# Mutating a nanobody against an acyl carrier protein

The target is an acyl carrier protein from Nannocystis.

Target sequence: MKSAAEIRDWMVDYLANNLRIERAAIDPSTRLDDYGMQSILAAAMTRDLQDYVGFELPQNIAARHPTIDALAQALADPSLQT

Starting nanobody, numbered sequentially along its chain: EVQLQASGGGLVQAGGSLRLSCAASGSVASIVISAWYRQSPGKERELVAKSEPDGITYADSVKGRFTISNDAAKNTVDLQMNSLKPEDTAVYYCNALILYPYGPGKKLKNVWGQGTQVTVSS

Folding the sequences together gives this model.
Amino acid sequence: MKSAAEIRDWMVDYLANNLRIERAAIDPSTRLDDYGMQSILAAAMTRDLQDYVGFELPQNIAARHPTIDALAQALADPSLQT
Amino acid sequence: EVQLQASGGGLVQAGGSLRLSCAASGSVASIVISAWYRQSPGKERELVAKSEPDGITYADSVKGRFTISNDAAKNTVDLQMNSLKPEDTAVYYCNALILYPYGPGKKLKNVWGQGTQVTVSS
């Protein structure tokens, strides 16, 4: 349903809004681990992302796809909804 | 590069107070999220206090006794610890998500400080 570009933009907007910073400060190609935010994919953001995409996120998907770009691409794959 | 330096630990009697401080070095535009964690021997590192744009979170075991604060002018993150108990004995670590200048813009970086030992004697 959601495209990779839509999911990427959603995550960038989510982070910029919650951190109260400009969108340009968020680099979708940087590893989420390099931000070191234990809360980037914390329960609240994960729940909101699941609501946005319409399915539960596979376990450890952020570990396997550790940038916003890679995660958005992975979540846009229809096979993940099975 | 941005670094965090933690200080203020030491030995204190039960019921006493300590103030931990964590200073950011290098170019810092702002501290976006700050936190203090602690780790006792044989235990996992646990969150003690976290300051986010939406508010402050404390572990239940420290509520009412500990206070996290930032000083934007000094680029420091402090943890005031009052009414200390022997179970507060741990190595304390500061952590911050920092917005720093990068080219004509700004970027985020998560940084950890080195641990500082707090020992509370009975």

Every structure and binding outcome here comes from computation rather than experiment.

## Arginine in place of Lys106

Lys106, in the binder's CDR3 loop, only grazes target Glu22, Ala24 and Ala25. Would you estimate that arginine strengthens, weakens or preserves binding?

Prediction: Strengthens, by this estimate.

Arg106 forms a salt bridge with target Glu22, probably helped by its longer reach and broad charged tip. Binder Lys107 gains a hydrogen bond to the backbone of target Ala24 and rests against Ala25, whose backbone now hydrogen-bonds to that of binder Leu108. This design becomes the reference, the base for further mutations.

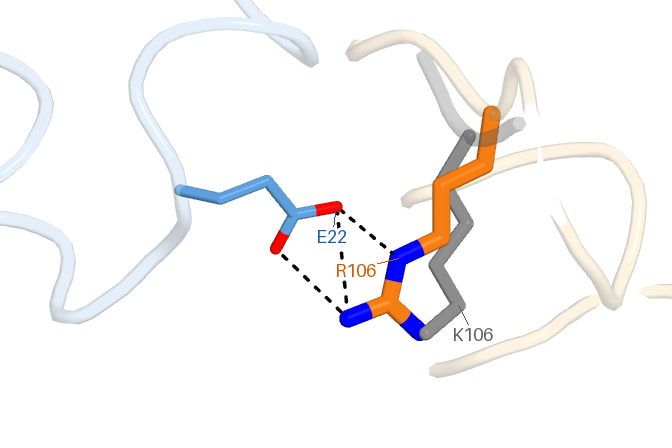
Arginine (orange) in place of Lys106 (gray), with target Glu22 (blue). Here and below, any dashes link polar atoms that lie close in one sampled model; the text counts only contacts that most of the models share.

## Arginine in place of Asn110

Asn110 in CDR3 lies against target Asp34 and Tyr35 and hydrogen-bonds to the Asp34 backbone. How does the arginine design stack up against the reference on predicted binding?

Prediction: Far behind it.

No reliable bound arrangement emerges. Despite the acidic neighbour, arginine may be too long to replace a compact amide that bonds to the backbone.

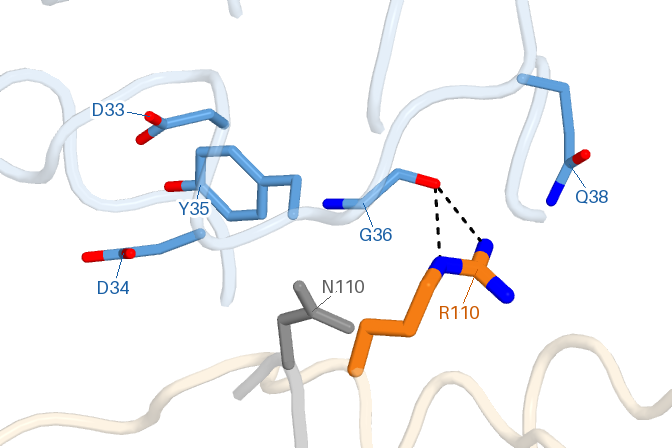
Arginine in place of Asn110, with target Asp33, Asp34 and Tyr35.

## Valine in place of Pro53 and Leu108, tyrosine in place of Arg106, leucine in place of Asn110

Pro53 in CDR2 touches target Leu19 and Arg20, with a backbone hydrogen bond to the latter. Binder Leu108 sits against target Ile21 and Tyr35, while Arg106 and Asn110 bond to target Glu22 and Asp34. Suppose all four change: would you expect an upgrade for binding?

Prediction: No, a steep downgrade.

The binder's placement becomes uncertain. Losing the salt bridge could contribute, but this design cannot separate the four mutations.

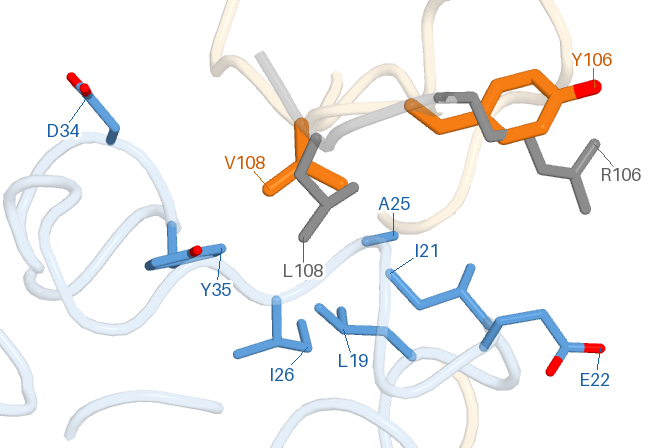
Valine in place of Leu108 and tyrosine in place of Arg106, with target Ile21, Glu22 and Tyr35.

## Tyrosine in place of Ile33, phenylalanine in place of Arg106

Ile33 in CDR1 leans on target Leu19, and binder Arg106 pairs with target Glu22. What is the net effect of two aromatic rings on modelled binding?

Prediction: A large net loss.

No convincing complex forms. Phenylalanine cannot make a salt bridge, and tyrosine may crowd target Leu19; either could be responsible.

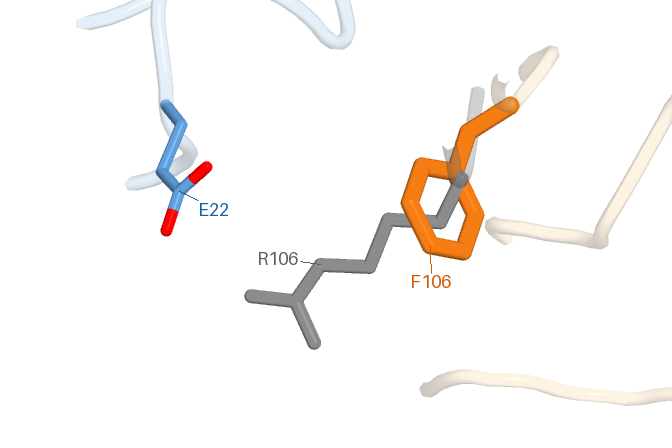
Phenylalanine in place of Arg106, with target Glu22.

## Glutamine in place of Leu99

Leu99 in CDR3 nestles against target Ile21. By your estimate, does glutamine strengthen, weaken or preserve binding?

Prediction: Weakens it greatly, by this estimate.

This mutation alone leaves the binder without a dependable position. A polar amide is probably a poor partner for the hydrocarbon side chain of target Ile21.

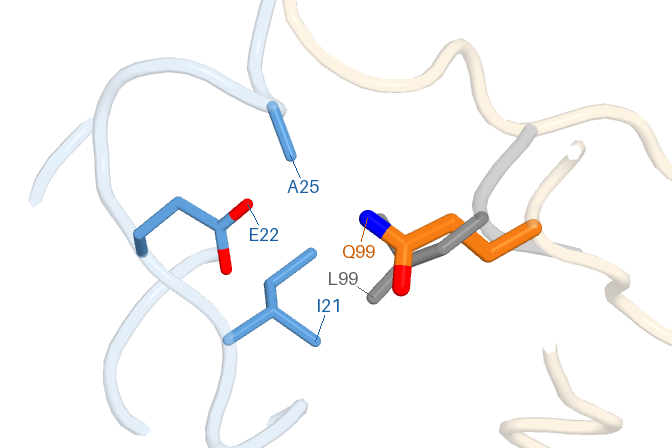
Glutamine in place of Leu99, with target Ile21, Glu22 and Ala25.

## Serine in place of Leu97

Leu97 in CDR3 contacts target Tyr35. How does serine compare with the reference on predicted binding?

Prediction: Roughly level.

Ser97 hydrogen-bonds to the backbone of target Tyr35, and binder Asn110 gains a backbone-to-backbone hydrogen bond with target Asp34. These bonds may offset the lost packing. The reference keeps leucine.

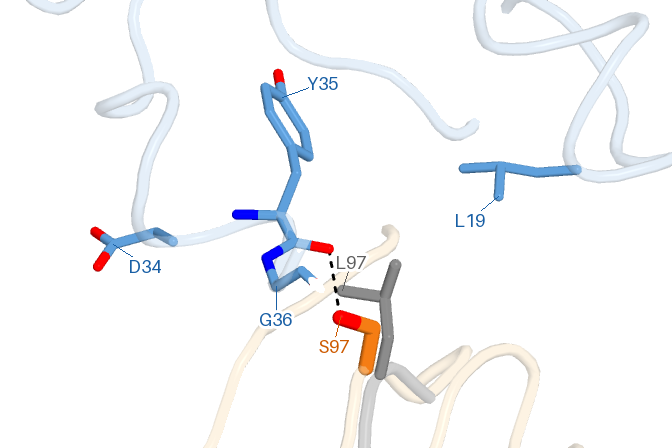
Serine in place of Leu97, with target Asp34 and Tyr35.

## Valine in place of Pro53 and Leu99, serine in place of Thr57, lysine in place of Arg106

On the binder, Pro53 meets target Leu19 and Arg20, Leu99 meets target Ile21, and Arg106 meets target Glu22. Thr57 in CDR2 has no lasting contact. Would you expect these swaps to upgrade binding?

Prediction: No, a downgrade.

The binder cannot be placed with confidence. Restoring lysine undoes an earlier gain, and the shorter Val99 may reach target Ile21 less well, though neither effect is isolated here.

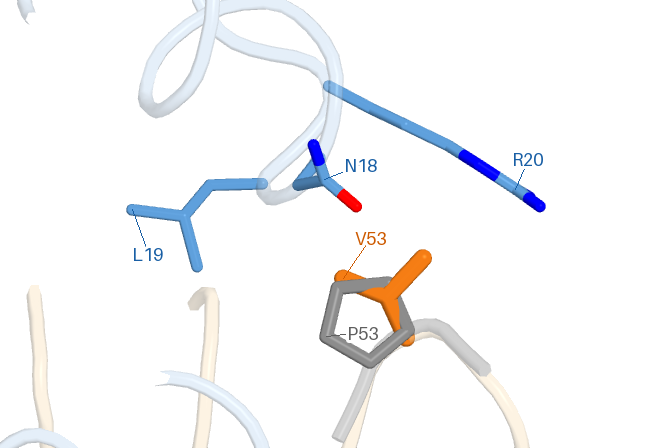
Valine in place of Pro53, with target Asn18, Leu19 and Arg20.

## Leucine in place of Pro53, glycine in place of Lys107

Binder Pro53 rests on target Leu19 and Arg20, while Lys107 holds target Ala24 and Ala25. What is the net effect on computed binding?

Prediction: A heavy net loss.

No trustworthy arrangement appears. Glycine removes a contacting side chain, and both mutations could loosen their loops, since proline restrains a backbone and glycine frees it.

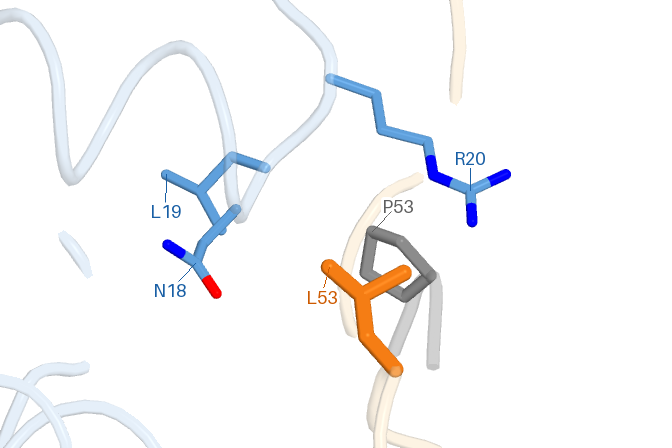
Leucine in place of Pro53, with target Asn18, Leu19 and Arg20.

## Lysine in place of Glu52, methionine in place of Lys107

Glu52 in CDR2 has no regular target partner; binder Lys107 bonds to the backbone of target Ala24 and touches Ala25. Do you estimate that this pair strengthens, weakens or preserves binding?

Prediction: Weakens it sharply, by this estimate.

The complex is too uncertain to read. Methionine's side chain cannot donate lysine's hydrogen bond, but the charge reversal at binder position 52 may also matter.

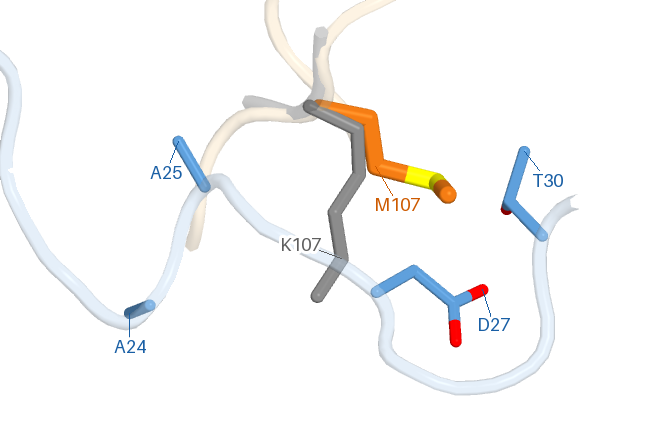
Methionine in place of Lys107, overlaid on the reference pose, with target Ala24, Ala25 and Asp27.

## Methionine in place of Val32, aspartate in place of Glu52

Val32 in CDR1 touches target Leu19 and Ile21, while binder Glu52 has no consistent contact. Where does this design stand against the reference on predicted binding?

Prediction: Ahead of it.

The binder shifts. Its Met32 touches target Leu19, its Asp52 still lacks a partner, and framework Trp112 gains a hydrogen bond to target Asp33. Target Arg20 loses both its contacts with binder Pro53 and its salt bridge with binder Asp54. These exchanges do not clearly explain the gain. Both mutations enter the reference.

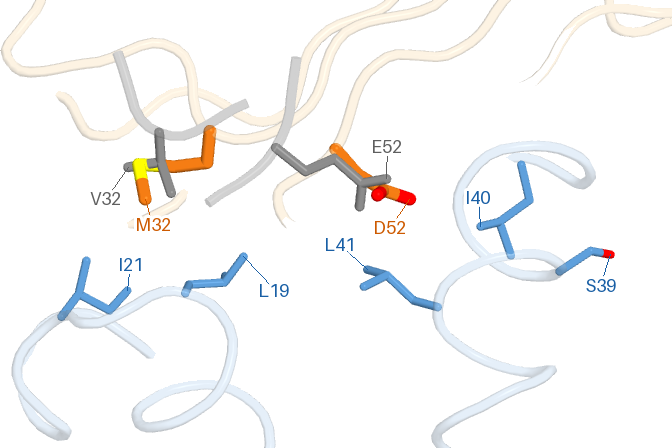
Methionine in place of Val32 and aspartate in place of Glu52, with target Leu19, Ile21 and Ser39.

## Leucine in place of Asp54, valine in place of Leu99 and Arg106, arginine in place of Lys107

Asp54 in CDR2 now just brushes target Asn18. Binder Leu99, Arg106 and Lys107 engage target Ile21, Glu22, Ala24 and Ala25. Suppose all four are swapped: is that a predicted upgrade?

Prediction: No, a severe downgrade.

The binder finds no clear seat. Disturbing three CDR3 contacts together, including the salt bridge, is a plausible cause.

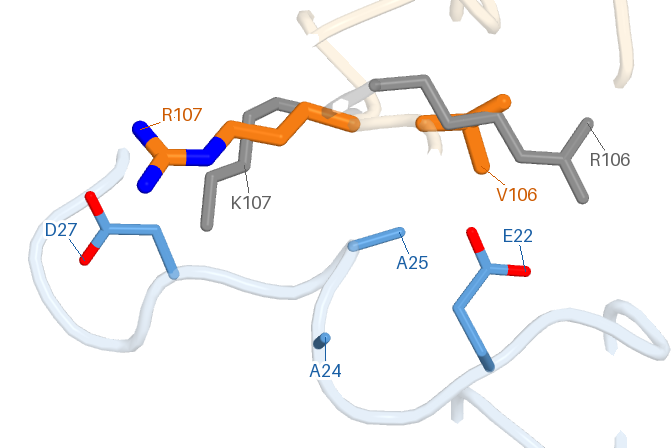
Valine in place of Arg106 and arginine in place of Lys107, overlaid on the reference pose, with target Glu22, Ala24 and Ala25.

## Lysine in place of Arg106, valine in place of Leu108

Binder Arg106 pairs with target Glu22. Binder Leu108 now lies against target Leu19 and Ile21, keeping its backbone bond with Ala25. What net effect do these conservative mutations have on modelled binding?

Prediction: A large net loss.

The bound geometry is unresolved. Charge and hydrophobic character are retained, which suggests that length or shape matters at one or both positions.

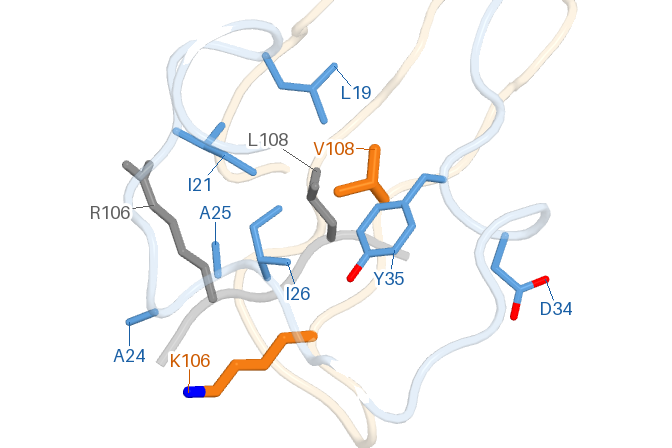
Valine in place of Leu108 and lysine in place of Arg106, with target Leu19, Ile21 and Ala25.

## Lysine in place of Asn95, histidine in place of Arg106

Asn95 in CDR3 makes no persistent contact, whereas Arg106 bridges to target Glu22. What is your estimate: stronger, weaker or preserved binding?

Prediction: Much weaker, by this estimate.

No credible placement results. Histidine, shorter and mostly uncharged, probably cannot maintain the bridge, though Lys95 may carry its own cost.

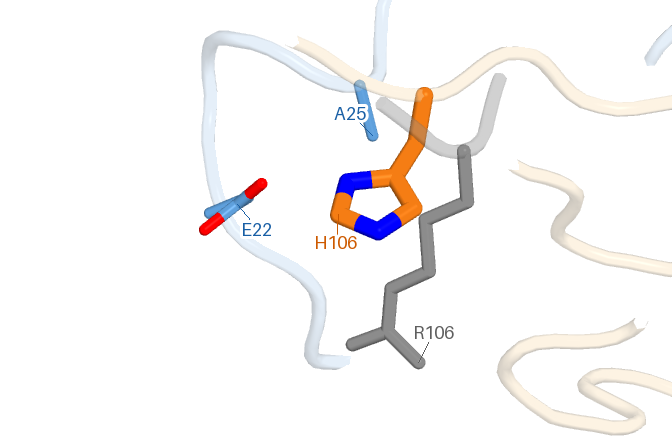
Histidine in place of Arg106, with target Glu22 and Ala25.

## Tyrosine in place of Lys50, glutamate in place of Pro53, leucine in place of Arg106, isoleucine in place of Leu108

Lys50 in CDR2 has no stable target partner. Binder Pro53 touches target Leu19, Arg106 pairs with target Glu22, and Leu108 meets target Leu19, Ile21 and Ala25. How does this design stack up on predicted binding?

Prediction: Far behind the reference.

Its position on the target is doubtful. Removing the salt bridge and putting a charge beside hydrophobic target Leu19 are both possible reasons.

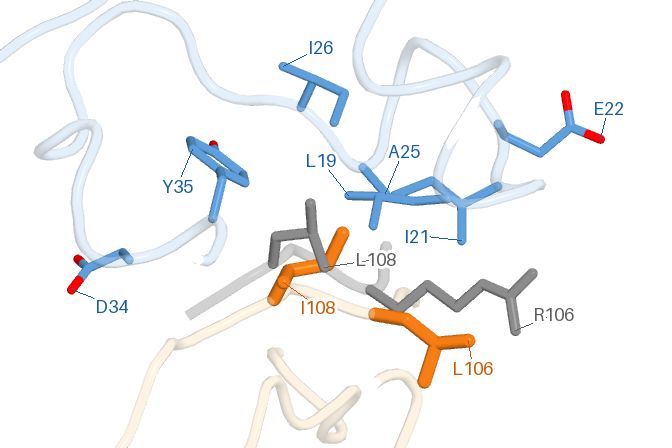
Isoleucine in place of Leu108 and leucine in place of Arg106, with target Leu19, Ile21 and Glu22.

## Valine in place of Pro53

Binder Pro53 sits against target Leu19. Suppose valine is the only mutation: would you expect an upgrade for binding?

Prediction: No, a downgrade.

Val53 merely skims target Leu19 and Leu41, although binder Lys50 gains contact with target Ser39. Proline's ring may hold the loop in a better shape for packing.

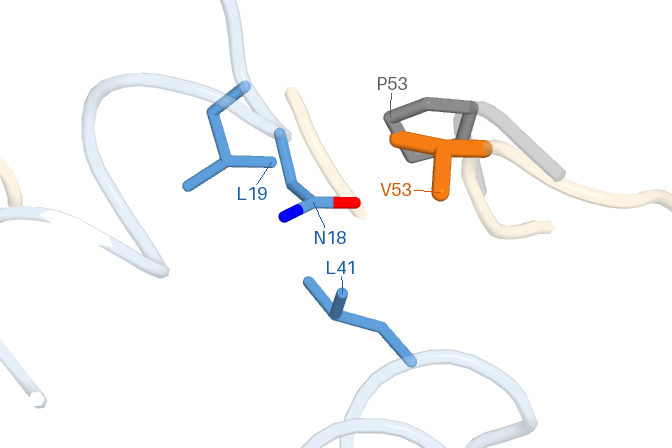
Valine in place of Pro53, with target Asn18, Leu19 and Leu41.

## Lysine in place of Ser30, threonine in place of Lys50, alanine in place of Asp54, serine in place of Pro104

Binder Asp54 grazes target Asn18, and the other three make no sustained contact. What is the net effect on computed binding?

Prediction: A net gain.

Thr50 meets target Ser39 and Ala54 meets target Ile40, while Lys30 and Ser104 remain without steady partners. Binder Asp52 now hydrogen-bonds to target Ser39 and the Ile40 backbone, and framework Leu47 touches target Gln38. Smaller CDR2 side chains may let this surface approach, though no single mutation can be credited. All four enter the reference.

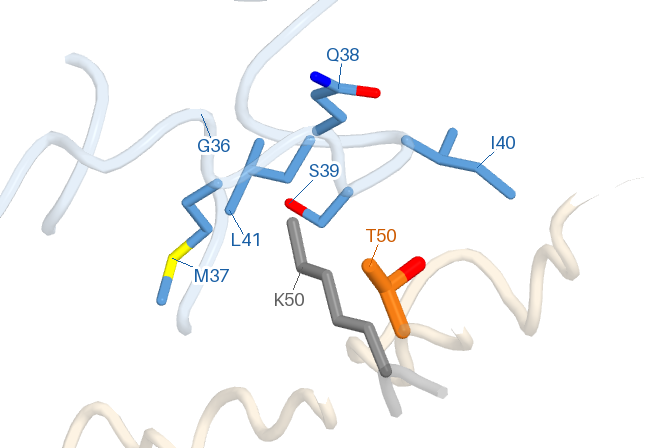
Threonine in place of Lys50, with target Gln38, Ser39 and Ile40.

## The resulting design

The best design overall: EVQLQASGGGLVQAGGSLRLSCAASGSVAKIMISAWYRQSPGKERELVATSDPAGITYADSVKGRFTISNDAAKNTVDLQMNSLKPEDTAVYYCNALILYPYGSGRKLKNVWGQGTQVTVSS

It carries Lys30, Met32, Thr50, Asp52, Ala54, Ser104 and Arg106. Its predicted binding is far better than that of the start, and its interface is modelled with moderate confidence.

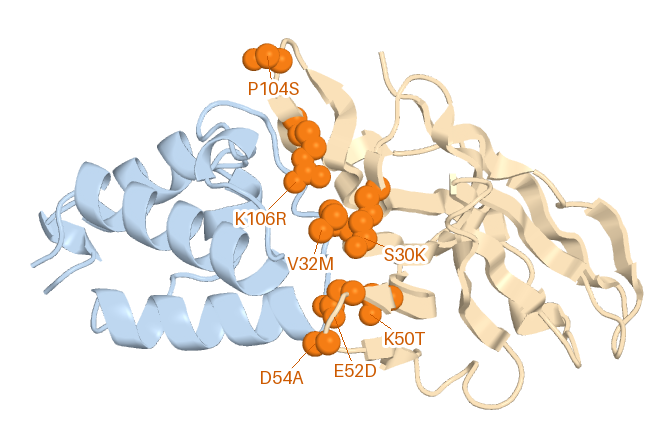
The final complex, with the target pale blue, the binder pale orange and side chains that differ from the start as orange spheres.

## What this target wants from a binder

The predictions favor a CDR3 that grips the target from Ile21 to Ala25. Single mutations support arginine at binder position 106, facing target Glu22, and hydrophobic leucine at 99, against target Ile21. Binder Lys107 and Leu108 add packing and bonds to the target backbone, though they are only ever changed alongside other residues.

Around target Leu19, the favored binder residues are nonpolar: Met32, Ile33 and Pro53. Facing target Ser39 to Leu41, the favored combination is small Thr50 and Ala54 with Asp52 accepting hydrogen bonds. Framework Tyr37 and Trp112 engage target Tyr35.

The predictions argue against glutamine at binder position 99, arginine for the compact Asn110, and valine for Pro53. Every design that gives up Arg106 also falls behind, while binder position 97 tolerates either leucine or serine.